# Tuning a nanobody against HypA

The target is the hydrogenase maturation factor HypA from an Omnitrophica bacterium: MHEFSIIDSMLLQIQDLIDTHQLAGVSEIAIEAGELRQVIPEILEFAFVQSIQGTGLEGARLCISQCEAQARCRTCGQTYRPAVADFTCPACRVANADILTGDQIILISITARETAPQDITT

The starting binder is a 125-residue nanobody: QVQLVESGGGSVQAGGSLRLSCAASGYTFGISAMGWFRQAPGKEREGVAALIRRGGRTYYADSVKGRFTVSLDNAKNTVYLQMNSLKPEDTALYYCAALRRTPLGPNTPRLDIYWGQGTQVTVSA

Here is the predicted structure of the unmutated complex.
């Protein structure tokens, strides 16, 4: 299971965004997890809270949204919800499809209570 | 407040077994997961094993799969770690942890983590 590795990777992205936009007082982080990734939300939460202790993110909440998978058959163009182990098109009965969504884990948003200090010379 | 008390650490030779216990006391409402972390000298703390209270699903680090077993006694709020086929690289300070999940709104839970004091496990060649 890769929930800890997922969180480590996401925290690198989050820190990069914090640095780039000079965010302060981060209160919430929202992520989307596609159902094909088969992550366990409680383990993801465990990994998140453990990893942010002692950092500037301590106390931030984690919002996990899950999304349904969608596939498009390359043969007939029908969209459908694939099974994790079976991508067969229900109309054509061929396993030849593009995954449209549901195979990703992405950072949706960072909520900060304050912006970085303005560049105003005193 | 949740207090976590670990026991069962010690020294063994490679190939040996140990069983760690962690009893949770205090306000345990909302504890959604319990588990074990470890930290060896000069290394980052890593997740070892965890158990989700609802449904009893388990997580194991790849390095311990097939050797370690996590279990929970819900009536006693006690999580166990059975460690078999121990290796010198399993030497670390082992921490019990508990995750409380408090719903504040849709998909925005408050998450709190509680730690035990740690129990030393030492595996000699």
């Amino acid at each position: 299971m890769h929930e800890f590795s997922i969180i480590d990777s996401m925290l690198l992205q989050i820190q990069d965004l914090i640095d780039t936009h000079q965010l302060a007082g981060v209160s919430e982080i929202a992520i989307e997890a596609g159902e094909l990734r088969q992550v366990i939300p409680e383990i993801l939460e465990f990994a998140f809270v453990q990893s942010i202790q002692g950092t500037g993110l301590e106390g931030a909440r984690l919002c996990i949204s899950q999304c349904e998978a969608q596939a498009r058959c390359r043969t007939c163009g029908q969209t459908y919800r694939p099974a994790v182990a079976d991508f067969t098109c229900p109309a054509c009965r061929v396993a030849n499809a593009d995954i449209l969504t549901g195979d990703q884990i992405i950072l949706i948003s960072i909520t900060a209570r304050e912006t970085a200090p303005q560049d105003i010379t005193t | 407040q949740v207090q976590l008390v670990e026991s069962g650490g010690g020294s063994v030779q490679a190939g040996g077994s140990l069983r760690l216990s962690c009893a949770a006391s205090g306000y345990t409402f909302g504890i959604s997961a319990m588990g074990w972390f470890r930290q060896a000298p000069g290394k980052e703390r890593e997740g070892v094993a965890a158990l989700i209270r609802r449904g009893g699903r388990t997580y194991y680090a790849d390095s311990v799969k097939g050797r370690f077993t996590v279990s929970l006694d819900n009536a006693k709020n006690t999580v166990y770690l059975q460690m078999n086929s121990l290796k010198p690289e399993d030497t670390a300070l082992y921490y019990c942890a508990a995750l409380r999940r408090t719903p504040l709104g849709p998909n925005t839970p408050r998450l709190d983590i509680y730690w035990g004091q740690g129990t030393q496990v030492t595996v000699s060649a």

The site centers on a helical stretch of HypA, where hydrophobic Ile43, Phe46 and Val49 lie beside acidic Glu42 and Glu45. The nanobody surrounds the target's Phe46 with side chains from all three CDR loops and the framework. Its CDR2 also reaches HypA's Phe4 and Ile40, while its CDR3 touches Cys63 on a target strand.

All structures and outcomes here are computed rather than measured, and come from assessing the interfaces of predicted complexes. Numbering is sequential along each chain and follows no antibody scheme. Each variant is made from, and compared with, the best design so far, called the template.

## The helical face and its rim

Q: Does A97K disrupt the binder's association with the target?

A: Yes, association is predicted to be disrupted. In the template, Ala97 of CDR3 rests against the target's Phe46, whereas the lysine variant cannot be placed on HypA with confidence. A long, charged side chain is probably hard to accommodate where a methyl group meets an aromatic ring. Ala97 stays.

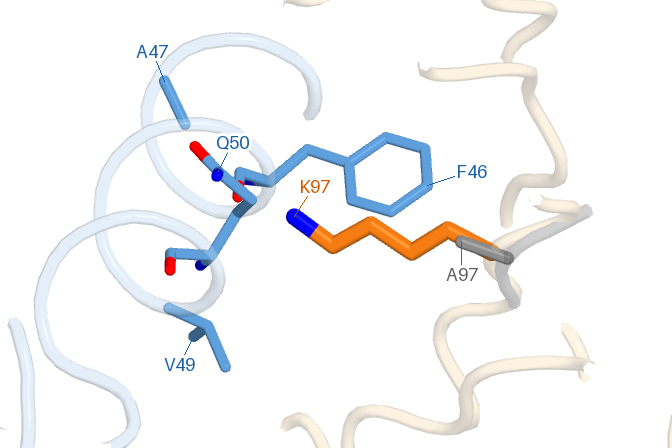
A97K, with the variant laid onto the template's pose, showing the old side chain in gray, the new one in orange, and target Phe46, Ala47, Val49 and Gln50 in blue. Here and below, any dashes link polar atoms that lie close in one sampled model; the text follows the consensus of the predictions, so the two can differ.

Q: Would the R101E variant outcompete the template for the target?

A: No, it is predicted to lose. Arg101 of CDR3 forms a salt bridge with the target's Glu45, and reversing its charge leaves no reliable model of the complex. The likely cause is that an attraction becomes a repulsion beside an acidic part of the helix. The template keeps its arginine.

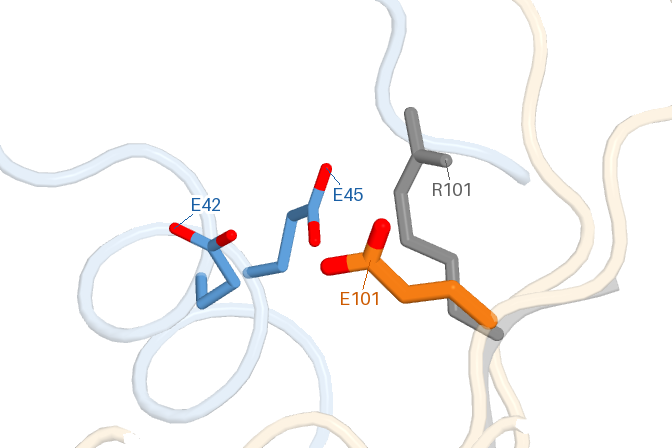
R101E beside target Glu42 and Glu45.

Q: Does the G35L variant still hold onto the target as well as before?

A: No, it is expected to hold on less well. Gly35 of CDR1 only grazes the target's Phe46, so leucine might seem a way to add hydrophobic contact, yet the variant's placement is uncertain. There may simply be too little room for a side chain of that size. Gly35 is retained.

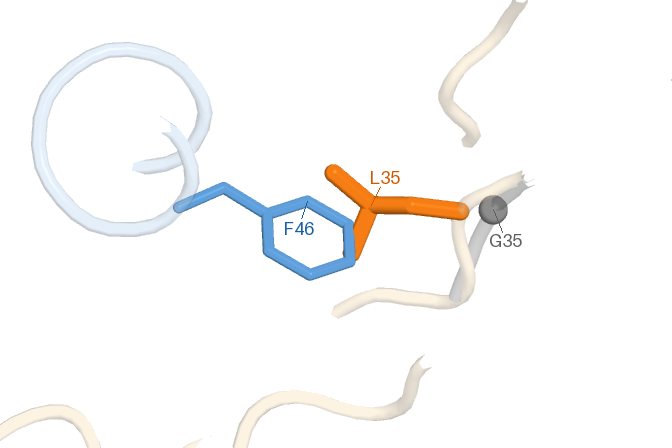
G35L near target Phe46, with the variant laid onto the template's pose.

Q: Is binding gained or reduced with L111M?

A: Reduced, according to the prediction. Leu111 of CDR3 lies against the target's Glu45 and Val49, and no dependable arrangement emerges with methionine. Both residues are hydrophobic, so shape may be the issue: the slender, flexible methionine could make a less well-defined surface. The mutation is dropped.

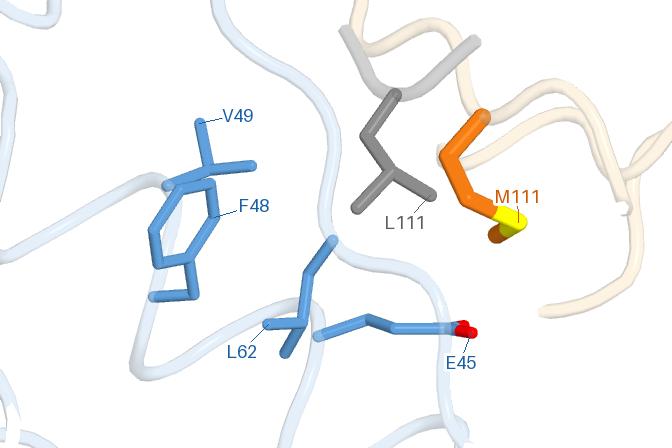
L111M among target Glu45, Phe48, Val49 and Leu62.

Q: Would the binder bind better or worse after A33H?

A: Worse, as modelled. Ala33 of CDR1 is another small residue touching the target's Phe46, and with histidine the binding geometry becomes uncertain. As at binder positions 35 and 97, added bulk probably crowds the space that receives the target's ring. Ala33 remains.

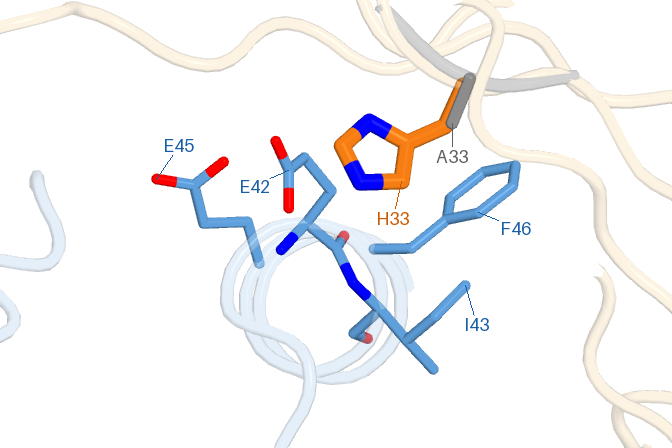
A33H near target Glu42, Ile43, Glu45 and Phe46, with the variant laid onto the template's pose.

Q: Does L111V disrupt the binder's association with the target?

A: Yes, the computed association is weaker. Leucine reaches the target's Glu45 and Val49, while the valine variant yields no trustworthy set of contacts. Valine is shorter and branches at the beta carbon, next to the backbone, so it may fall short of the helix or strain the loop. Leu111 stays.

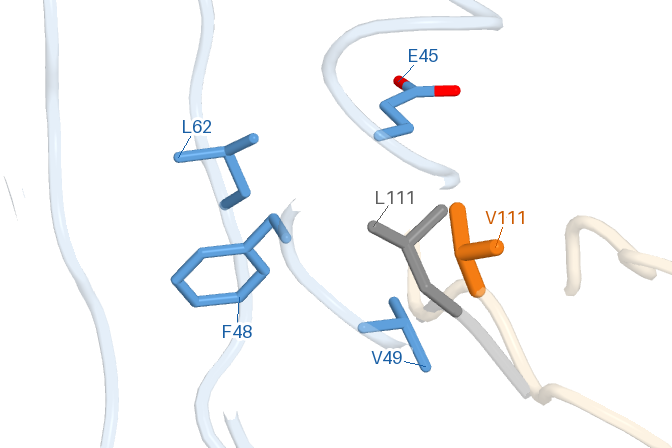
L111V near target Glu45, Phe48, Val49 and Leu62, with the variant laid onto the template's pose.

Q: Would the R57S variant outcompete the template for the target?

A: Plausibly not; in the prediction they look evenly matched. Arg57 of CDR2 leans on the target's loop residue Ile40, and the shorter serine makes no lasting contact with HypA. That interaction therefore seems to contribute little. With no clear gain, the template keeps Arg57.

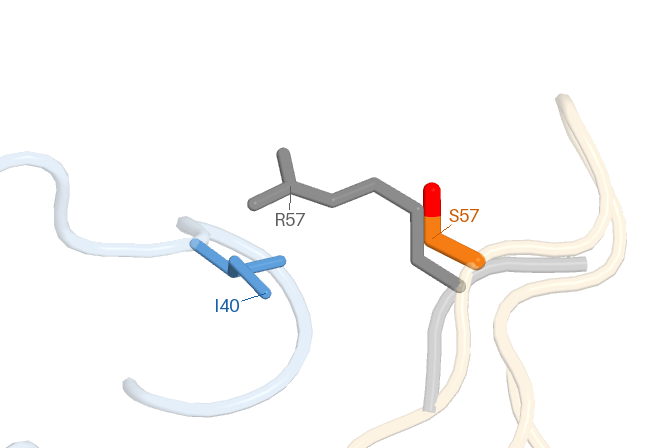
R57S beside target Ile40.

Q: Does the L99F variant still hold onto the target as well as before?

A: No, its predicted hold is weaker. Leu99 of CDR3 sits in the middle of the interface, against the target's Glu45, Phe46 and Val49. With phenylalanine, the complex cannot be modelled confidently. A large, rigid ring probably overfills this spot, although its hydrophobic character suits the surroundings. The variant is set aside.

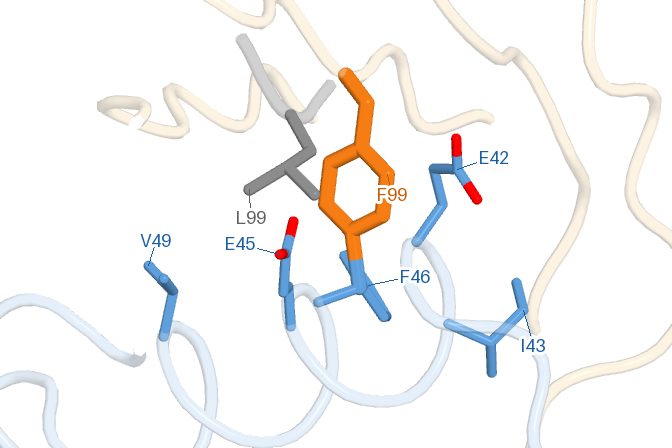
L99F among target Glu42, Ile43, Glu45, Phe46 and Val49.

Q: Is binding gained or reduced with L111I?

A: Greatly reduced, the prediction says. Leucine's contacts with the target's Glu45 and Val49 give way to an uncertain placement of the binder. Isoleucine is the same size as leucine but shares valine's beta branch, which suggests that branching next to the backbone is unwelcome here. The contacts do not explain why it fares so much worse. Leucine is kept.

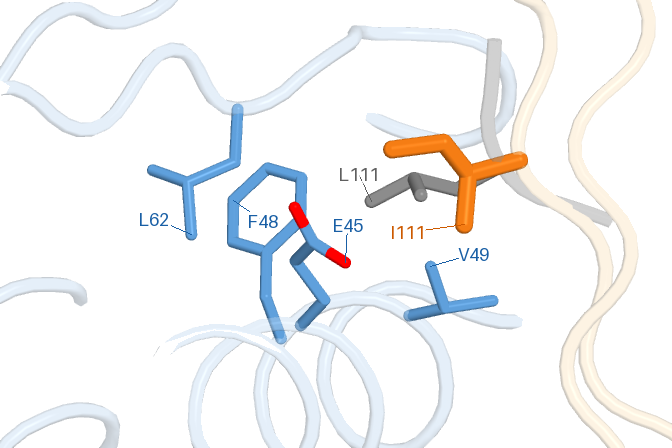
L111I among target Glu45, Phe48, Val49 and Leu62.

## CDR2 and the target's N-terminus

Q: Would the binder bind better or worse after T58V?

A: Neither; predicted binding is similar. At this CDR2 position, neither threonine nor valine engages HypA consistently. Exchanging a hydroxyl for a methyl group preserves the shape and presumably leaves the interface alone. The template is unchanged.

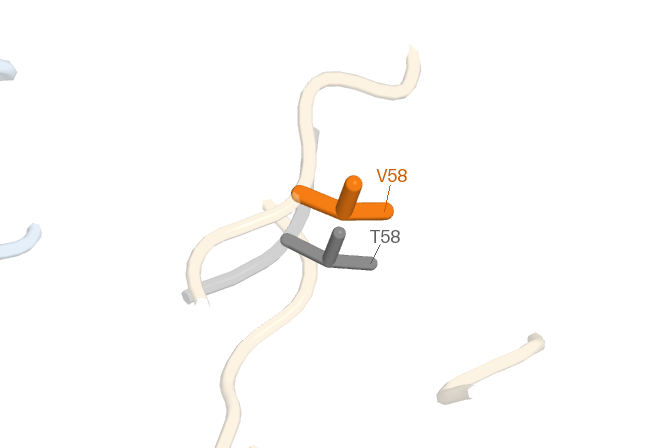
T58V, with no target residue close enough to be drawn.

Q: Does Y59E disrupt the binder's association with the target?

A: No, association is predicted to be promoted. Tyr59 of CDR2 contacts the target's Phe4 and Ile43. Glutamate keeps Ile43 and trades Phe4 for the target's Met1 and Ile40. Its slimmer side chain may fit this edge better, with the methylene groups supplying nonpolar contact. However, it also brings a negative charge close to the target's Glu3, so the contacts explain the gain only in part. The Y59E variant becomes the template.

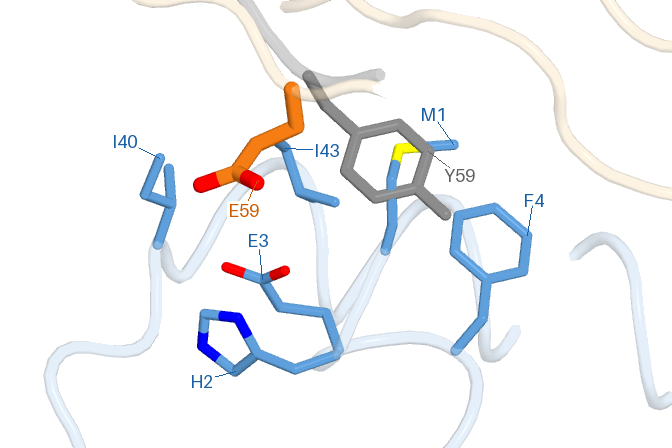
Y59E with target Met1, His2, Glu3, Phe4, Ile40 and Ile43.

## CDR3 and the target's strand

Q: Would the L111F variant outcompete the template for the target?

A: Plausibly not; they are evenly matched as modelled. Phenylalanine preserves leucine's contacts with the target's Glu45 and Val49 and extends to Leu62 on the strand, without a clear benefit. Like leucine, it branches at the gamma carbon, which may be why it is tolerated where methionine, valine and isoleucine are not, although those comparisons use the earlier template. Leu111 stays.

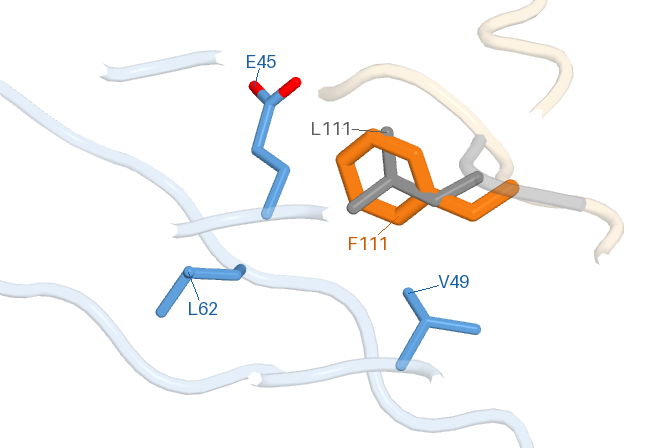
L111F with target Glu45, Val49 and Leu62.

Q: Does the P109Y variant still hold onto the target as well as before?

A: Yes, and it is predicted to hold on far better. Pro109 of CDR3 only brushes the target's Glu45, Arg61 and Leu62, whereas Tyr109 forms a backbone-to-backbone hydrogen bond with the target's Ile64. Proline lacks an amide hydrogen and restricts the backbone, so replacing it may free the loop to pair with the strand. Whether the tyrosine ring itself matters is unresolved.

The whole binder also shifts. Its Ser32 gains a hydrogen bond to the target's Glu42, and both Ser32 and Ala33 settle against that residue. In exchange, binder Phe37 leaves target Phe4, binder Glu59 leaves target Ile40, and binder Arg101 loses its salt bridge with target Glu45. The gain may reflect this entire rearrangement. The template now carries Y59E+P109Y.

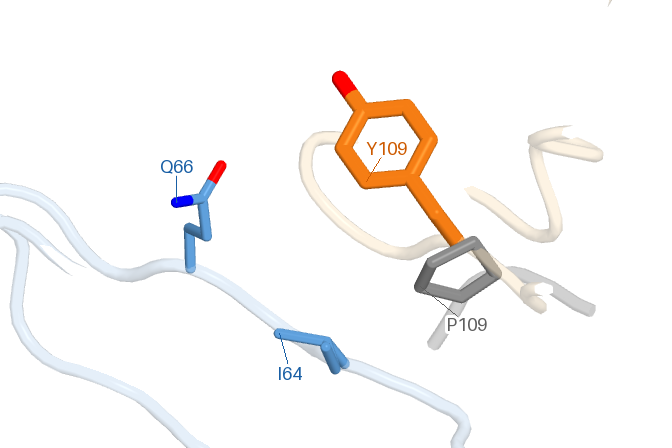
P109Y beside target Ile64 and Gln66, with the Pro109 binder laid onto the variant's pose.

Q: Is binding gained or reduced with R110W?

A: Predicted binding is sharply reduced. Arg110 of CDR3 lies against the target's Arg61 and Cys63, despite the like charge of the two arginines. Tryptophan removes that repulsion but keeps only the Arg61 contact, and the binder moves. Its Phe37 picks up target Phe4 and Gln50, and its Arg54 forms a salt bridge with target Glu42. Meanwhile, its Ser32 loses both hydrogen bonding and packing with Glu42, and its Glu44 leaves target Gln53. The bulky indole may push the binder out of a better arrangement. Arg110 is retained.

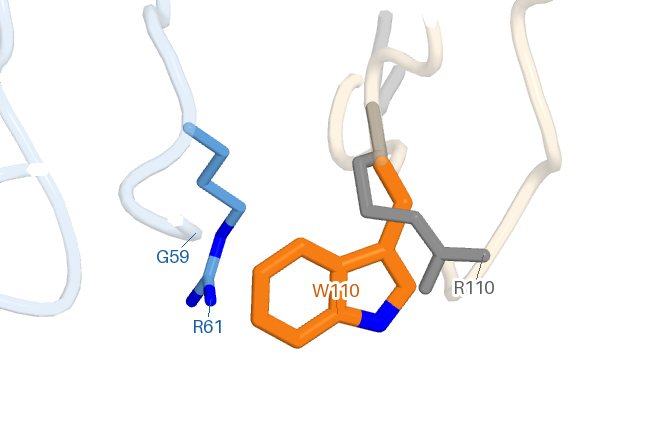
R110W near target Gly59 and Arg61, with the Arg110 binder laid onto the variant's pose.

Q: Would the binder bind better or worse after G105S?

A: Neither; binding is expected to be similar. Gly105 of CDR3 has no persistent contact with HypA, and serine adds none. The loop apparently accepts a small side chain here without profiting from it. The template keeps glycine.

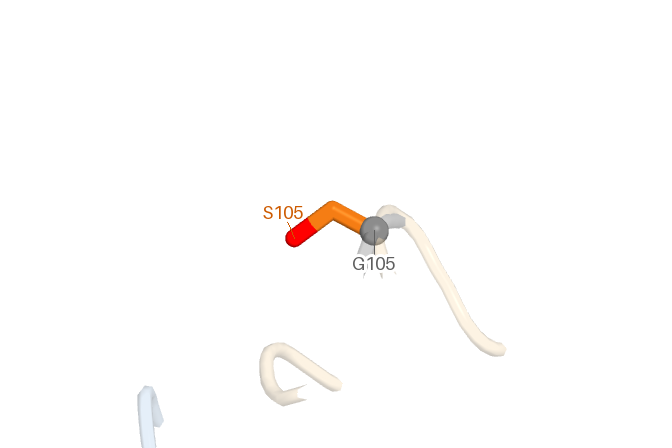
G105S, with no target residue near enough to appear.

## Aliphatic contacts along the helix

Q: Does L99I disrupt the binder's association with the target?

A: No, the computed association is promoted. In the current template, Leu99 touches the target's Glu42, Glu45 and Phe46, and isoleucine touches the same residues. The new contact appears elsewhere, between binder Leu111 and target Ile64. Unlike phenylalanine, isoleucine changes the shape without adding volume, which may let CDR3 seat more closely. The template becomes Y59E+P109Y+L99I.

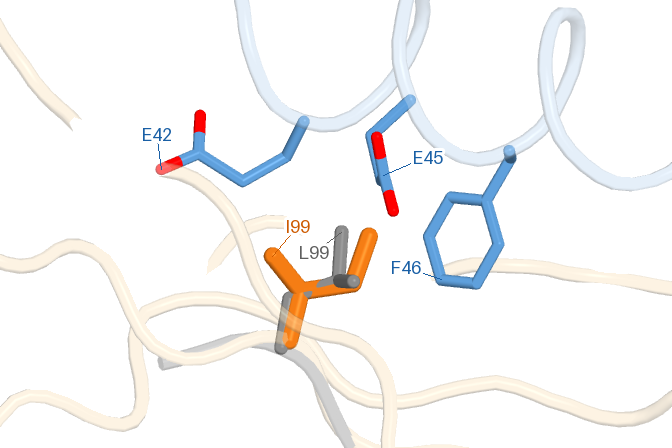
L99I against target Glu42, Glu45 and Phe46.

Q: Would the I52F variant outcompete the template for the target?

A: No, it would be expected to lose. Ile52 of CDR2 rests on the target's Ile40 and Ile43. Phenylalanine keeps Ile43 but gives up Ile40, reaching the target's Glu42 and Phe46 instead. The ring may intrude on a part of the helix that other binder residues already cover. Ile52 stays.

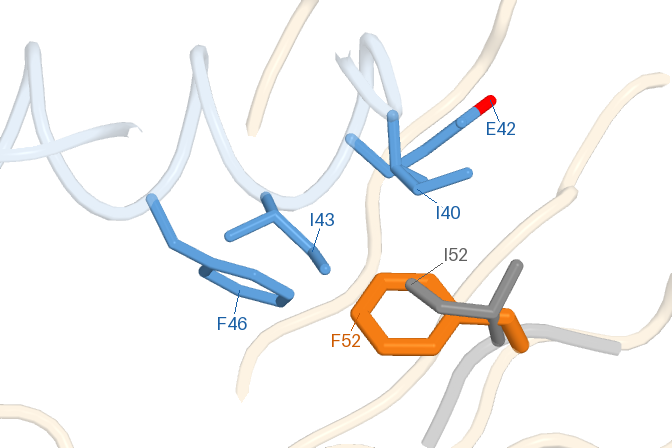
I52F with target Ile40, Glu42, Ile43 and Phe46.

Q: Does the I52V variant still hold onto the target as well as before?

A: Yes, about as well in the prediction. Valine maintains the contacts with the target's Ile40 and Ile43 and also touches Glu42. A compact, branched aliphatic residue seems sufficient here. With no clear advantage, the mutation is not carried forward.

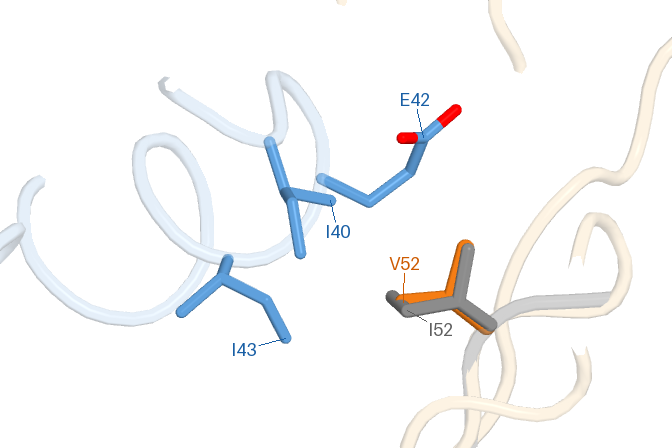
I52V with target Ile40, Glu42 and Ile43.

## The interface as a whole

The best design overall is Y59E+P109Y+L99I. Its interface is modelled with confidence, and it is predicted to bind far better than the starting nanobody.

Its sequence is: QVQLVESGGGSVQAGGSLRLSCAASGYTFGISAMGWFRQAPGKEREGVAALIRRGGRTEYADSVKGRFTVSLDNAKNTVYLQMNSLKPEDTALYYCAAIRRTPLGPNTYRLDIYWGQGTQVTVSA

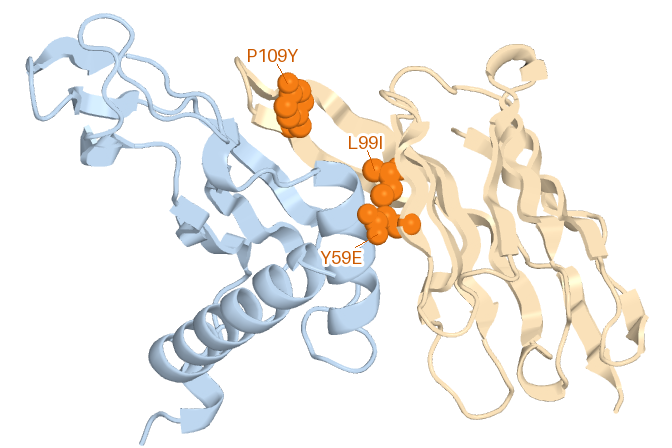
The final complex, with HypA in pale blue, the nanobody in pale orange, and the side chains changed by Y59E+P109Y+L99I as orange spheres.

On the helix, the predictions favor a close fit around HypA's Phe46, with small residues at binder positions 33, 35 and 97. Aliphatic side chains complete this surface: isoleucine at 99, and isoleucine or valine at 52. The target's acidic residues are met by binder Ser32 and Arg101, which in the final model form a hydrogen bond and a salt bridge, respectively, with Glu42. Near the target's N-terminus, glutamate is preferred to tyrosine at binder position 59.

On the strand, the predictions favor a CDR3 backbone that is free to hydrogen bond, pairing binder Asn107, Tyr109 and Leu111 with target Gln66, Ile64 and Leu62, respectively. Arginine suits binder position 110, and leucine or phenylalanine suits 111. The substitutions tried at binder positions 57, 58 and 105 make little difference.

The binder features that the predictions disfavor are extra bulk around the target's Phe46, a negative charge at 101, proline at 109, tryptophan at 110, and methionine or a beta-branched residue at 111.